Q: What surface does this nanobody cover on its target, Antigen 84 from Pseudoclavibacter?

A: It covers helices and neighbouring loops that mix acidic, polar and hydrophobic side chains. Every structure and binding effect described here is a computed prediction, with no measurement behind it.

Q: The target sequence, possibly one domain of the protein, is: MRHRRFNVRSEDVRTKRFNALKFDGCYDVREVDQFLDQAAAALEGHENGEPDQAQIVTAHEVEAVKFTSRVYERGYSAQEVDVFLEELATALGSYESETGAEGVADA

The starting nanobody is: QVQLVESGGGLVQAGGTLKLSCAASGSIFDIIRMAWYRQAPGKQRELVASIFITGIQVYADSVKGRFTISKDNAENTLYLRMNSLKPEDTAVYYCKAIINVNGKFKGYWGQGTQVTVSS

With residues numbered sequentially along each chain, what does the binder mutant T54N with G107N do?

A: It is predicted to bind better than the start, which has no reliable pose. N54 in CDR2 grazes target E31, while N107 in CDR3 hydrogen-bonds to the backbone of target D52 and rests against Q55. Asparagine offers an amide where glycine has no side chain, which may help anchor the loop, though neither substitution is tested alone. Both carry forward in the running best.

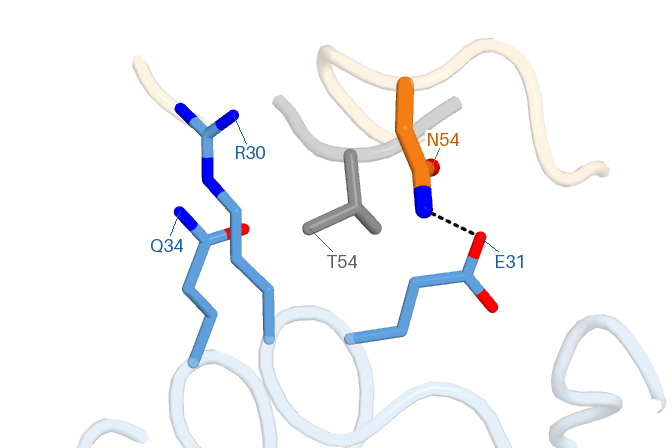
T54N is shown near target R30, E31 and Q34, with the old side chain gray, the new one orange and target residues blue. The close-ups each come from a single predicted structure, whose polar contacts are dashed; some don't hold up in repeat predictions, and the text doesn't count them.

Q: What about I32S with V58E?

A: This mutant is far inferior to the running best by the score. Binder I32 in CDR1 lies against target Q38, and V58 in CDR2 against target A64; after the substitutions, no dependable pose emerges. Serine gives up hydrophobic bulk, and glutamate brings negative charge near target E61. Either could be responsible.

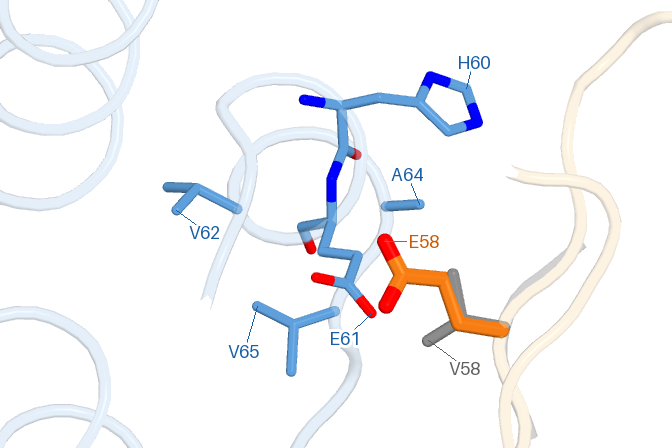
V58E is laid onto the earlier pose near target H60, E61, A64 and V65.

Q: And R33L with F105T?

A: The pair is predicted to bind worse. Binder R33 in CDR1 forms a salt bridge with target E61 and a hydrogen bond to the I56 backbone, and leucine's side chain can do neither. F105 in CDR3 covers target D37, Q38, A41 and I56, more than threonine is likely to reach. The mutant's placement is uncertain, so both explanations are inferences.

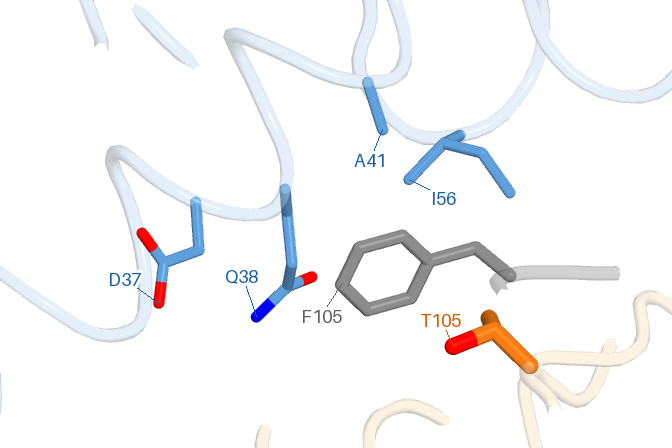
F105T is laid onto the earlier pose beside target D37, Q38, A41 and I56.

Q: How does Y59F with K106P fare?

A: By the score it is inferior. Binder Y59 in CDR2 only brushes target H60 and A64, and K106 in CDR3 only brushes target I56. The mutant has no settled pose, which such light contacts do not explain. Proline might distort CDR3, or the tyrosine hydroxyl might matter within the binder.

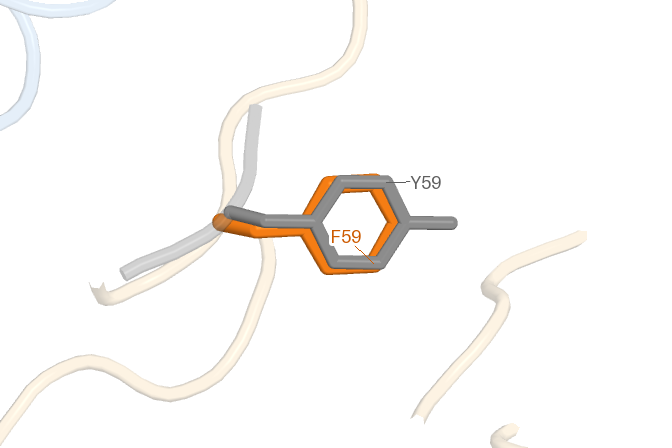
Y59F is shown with no target residue close enough to draw.

Q: What happens with I56N and I98W in the binder?

A: Predicted binding is much worse, and the pose becomes unreliable. In the running best, binder I56 in CDR2 lightly meets target E31, K66 and F67, while I98 in CDR3 sits against the target's own I56. Asparagine may be too polar beside F67, or tryptophan too large for the space.

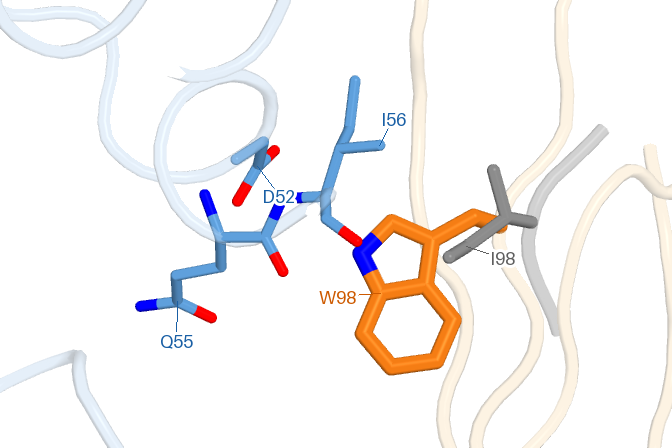
I98W is shown with target D52, Q55 and I56.

Q: And F52Y with I56Y?

A: The score is about level with the running best, which stays unchanged. Binder position 52 in CDR2 packs against target F35 with either ring. Y56 makes fuller contact with target K66 and F67 than isoleucine does, but binder N107 loses its hydrogen bond to the target D52 backbone. Gain and loss may cancel.

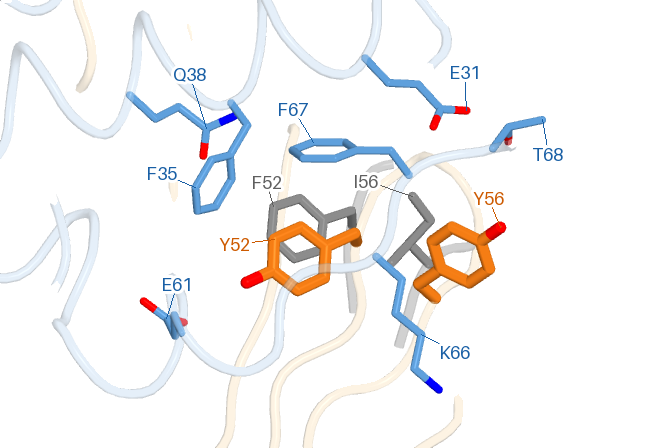
F52Y and I56Y are shown with target residues including F35, K66 and F67.

Q: What does Y59E do alone?

A: It is predicted to bind worse. The tyrosine's faint contacts with target H60 and A64 give way to an uncertain pose. This substitution is isolated, so position 59 matters more than its contacts suggest. Tyrosine may support the binder's local structure, and extra negative charge may also be unwelcome near this acidic surface.

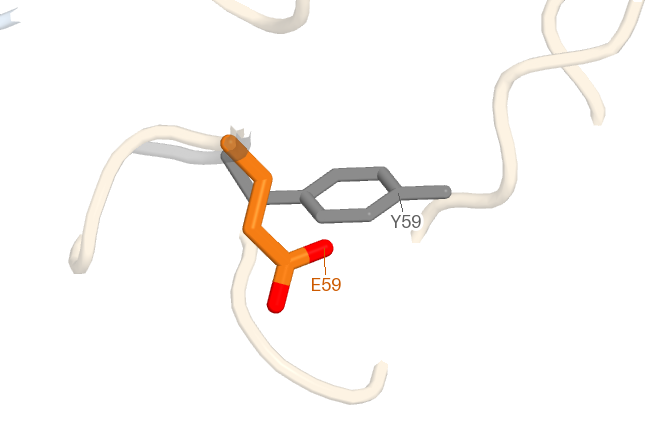
Y59E is laid onto the earlier pose, with no target residue close enough to draw.

Q: What about R33Q with F52Y?

A: That mutant is inferior by the score. With no trustworthy pose, neither binder R33's bonds to target E61 and I56 nor F52's packing on F35 has a clear replacement. Y52 is tolerated alongside Y56, so suspicion falls on glutamine, which can hydrogen-bond but has no charge for a salt bridge.

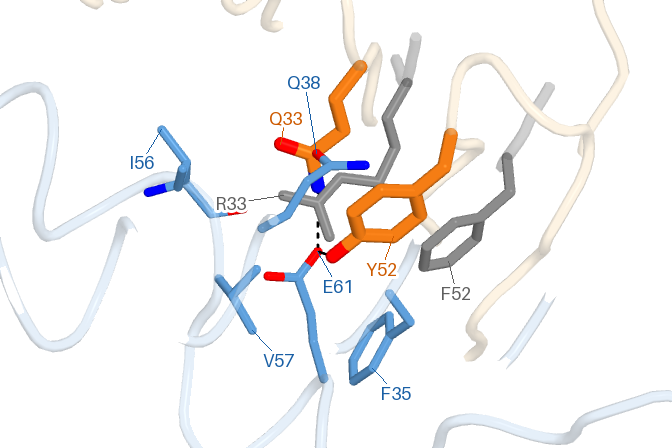
R33Q and F52Y are shown with target F35, Q38, I56, V57 and E61.

Q: And F105P?

A: This mutant is predicted to bind better and becomes the running best. Phenylalanine spans target D37, Q38, A41 and I56, whereas proline nestles against Q53 and I56, and the pose shifts. In CDR2, F52 gains packing on target V57, N54 on Q34 and I56 on F67. Binder I32 loses its packing on Q38, and K96 its hydrogen bond to the Q55 backbone. Proline's compact, rigid ring may shape CDR3 so that CDR2 seats more closely. Size alone seems insufficient, since threonine here, paired with R33L, brings no benefit.

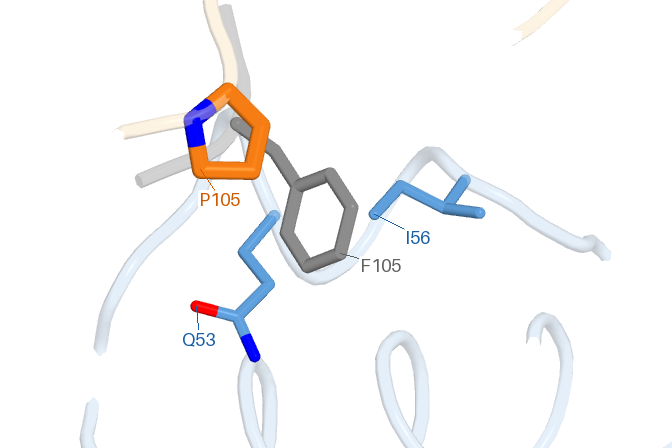
F105P is shown beside target Q53 and I56, with the old binder laid onto the new pose.

Q: What does N107H change?

A: Predicted binding is essentially unchanged, and asparagine stays. Binder N107 now hydrogen-bonds to both the backbone and side chain of target D52. Histidine keeps the backbone bond and packs against D52 and Q55, while binder K96 loses a hydrogen bond to Q55. The added packing may offset the lost polar contacts.

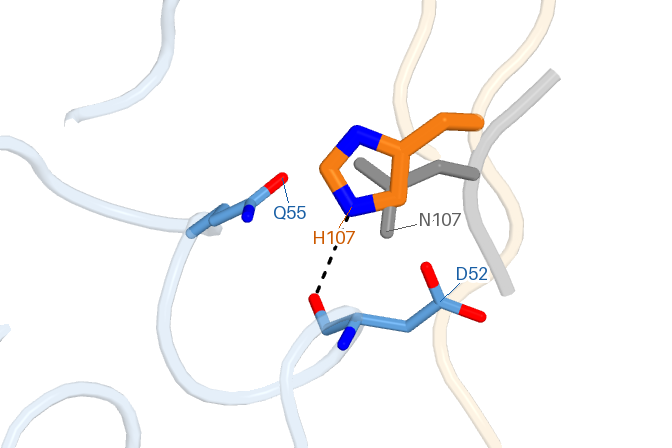
N107H is shown beside target D52 and Q55.

Q: How about I32N with K96L?

A: The score ranks it far inferior, and it has no convincing pose. Binder I32 by now only skims target Q38, while K96 in CDR3 donates a hydrogen bond to Q55. Leucine's side chain cannot supply that bond. Asparagine, like serine earlier, also makes position 32 polar, so the cause remains open.

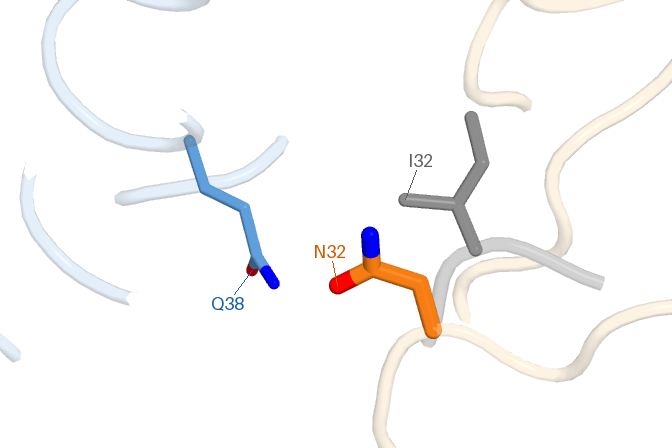
I32N is shown near target Q38.

Q: And F52M with P105R?

A: Together they are predicted to bind much worse. Binder F52 packs among target F35, V57 and E61, and P105 against Q53 and I56. Both rings give way to flexible chains, and no firm pose results. Losing their defined shapes plausibly loosens the fit.

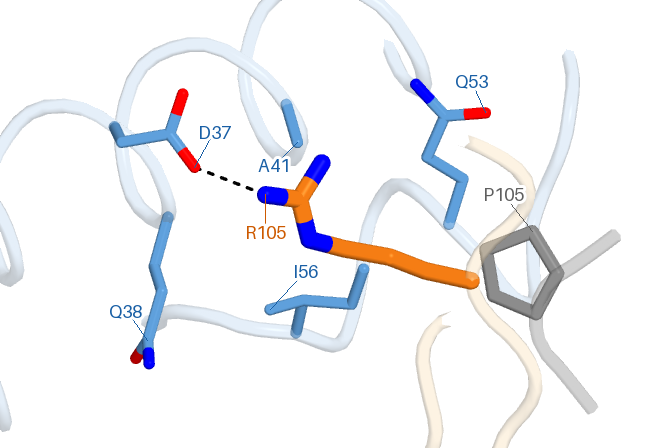
P105R is shown among target D37, Q38, A41, Q53 and I56.

Q: What about F52L with N107F?

A: This mutant is greatly inferior by the score. Leucine offers less surface for binder F52's contacts with target F35, V57 and E61, and phenylalanine cannot make N107's side-chain hydrogen bonding to target D52. Its position on the target is unresolved, and either substitution could contribute.

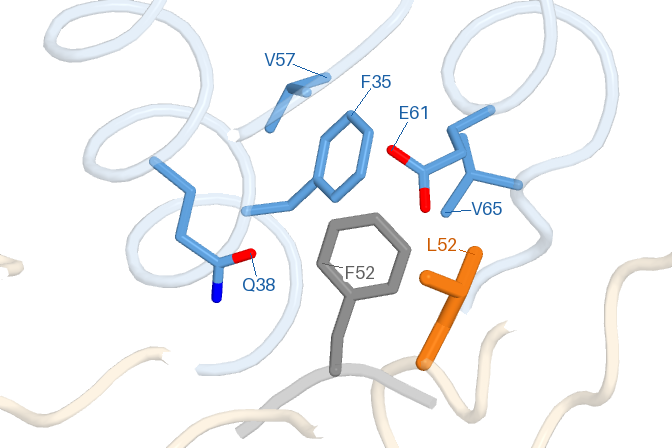
F52L is shown with target F35, Q38, V57, E61 and V65.

Q: And F52K with K96Y?

A: The prediction is for far worse binding, without a reliable pose. Lysine at binder position 52 would put a charge beside hydrophobic target F35 and V57, which the nearby E61 may not make up for. Tyrosine at 96 is uncharged and shaped very differently from the lysine that reaches target Q55.

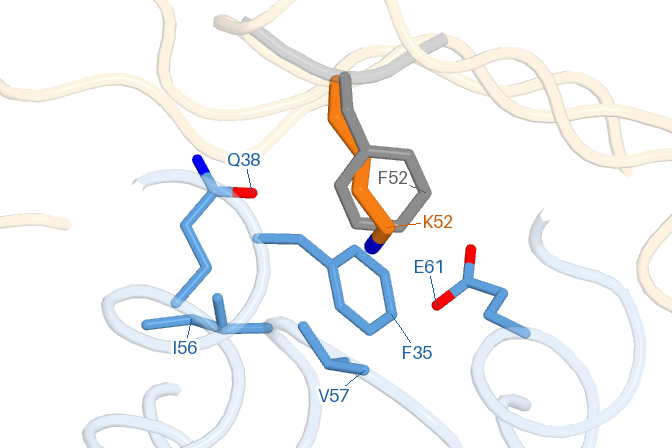
F52K is laid onto the earlier pose near target F35, V57 and E61.

Q: What comes of F52L with Y59I?

A: It is inferior by the score. Binder L52 keeps contact with target F35 but loses V57 and E61, and I59 loses tyrosine's slight touch on target A64. This suggests that an aromatic ring at 52 bridges the patch better, although replacing Y59 may cost something too.

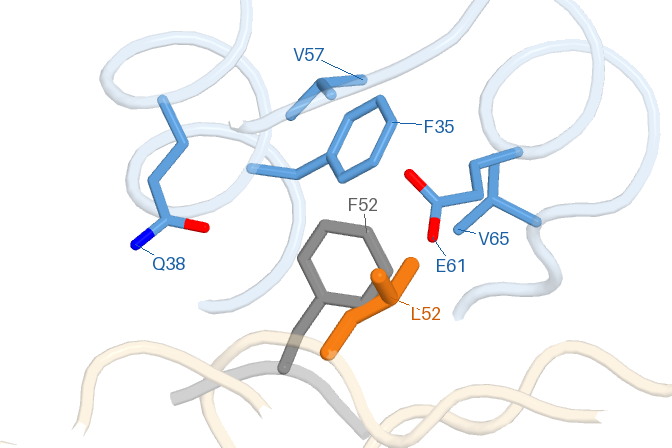
F52L is shown beside target residues including F35, V57 and E61.

Q: What about F29S with R33K?

A: This mutant is predicted to bind far better, and both substitutions enter the running best. Binder position 29 in CDR1 has no consistent target contact before or after. K33 keeps arginine's salt bridge with target E61 and its hydrogen bond to the I56 backbone. It adds a bond to the Q55 backbone and packs on E61 instead of I56, while binder N107 gains packing on target D52. Lysine's compact charged tip may fit better among these oxygens, but S29 could also help through loop shape, so the credit cannot be divided.

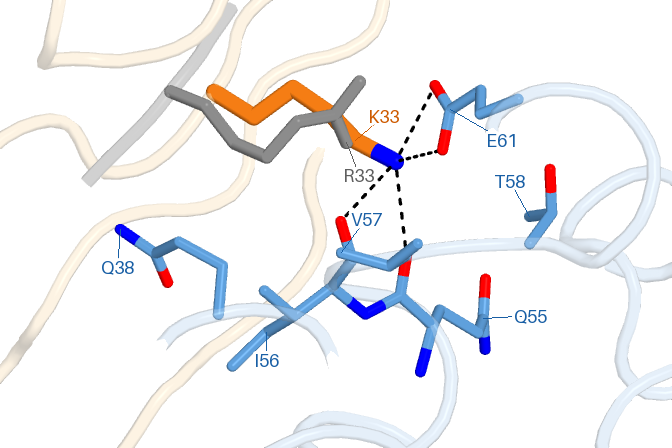
R33K is shown with target residues including Q55, I56 and E61.

Q: And I53R with Q57E?

A: The score hardly moves, so neither is kept. In binder CDR2, position 53 just grazes target Q38 with either side chain, and position 57 makes no lasting contact. Both probably have room for a charge at the interface's edge. A salt bridge appears between binder framework R45 and target D106, without a clear benefit.

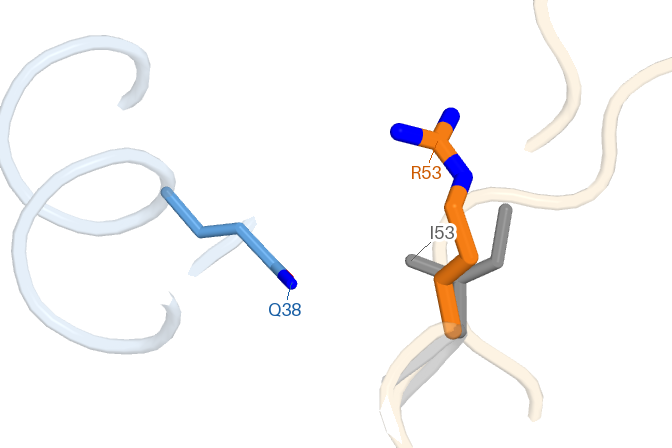
I53R is shown near target Q38.

Q: Which design is best overall?

A: The one carrying F29S, R33K, T54N, F105P and G107N. It is predicted to bind far better than the start, and its interface is modelled with confidence.

Its sequence is: QVQLVESGGGLVQAGGTLKLSCAASGSISDIIKMAWYRQAPGKQRELVASIFINGIQVYADSVKGRFTISKDNAENTLYLRMNSLKPEDTAVYYCKAIINVNGKPKNYWGQGTQVTVSS

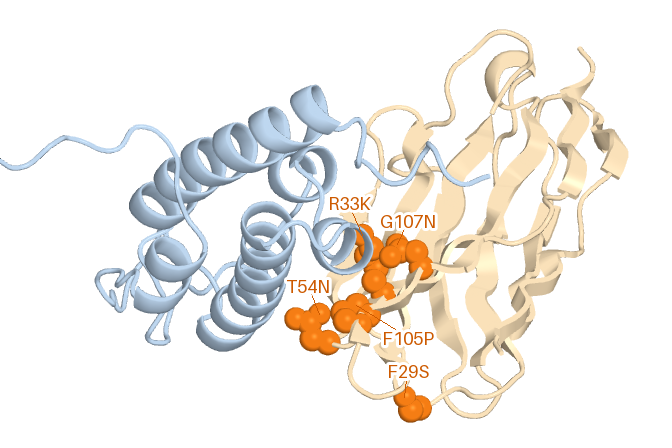
The final complex has the target in pale blue, the binder in pale orange and the changed side chains as orange spheres.

Q: What does this target want from a binder?

A: The predictions favor a positive charge at binder position 33, with lysine in the best design, meeting target E61 and the Q55 and I56 backbone. Binder S50 also hydrogen-bonds to E61. They favor an aromatic ring at 52 against target F35 and V57, flanked by hydrophobic packing from binder I56 and V58. Around target I56, they favor binder I32, I98 and a compact proline at 105.

Hydrogen-bonding side chains complete the site: binder N54 to target Q34, K96 to Q55, and asparagine or histidine at 107 to D52. Framework Y37, R45 and L47 add packing on target V104, A107 and H60, though no mutant tests them.

The predictions argue against neutralizing 33, removing the ring at 52, making 32 polar, or replacing K96 or Y59. Polar or acidic residues at 56 and 58 and tryptophan at 98 also look unfavorable. Apart from Y59E, these cautions rest on paired substitutions, so each position's share is uncertain.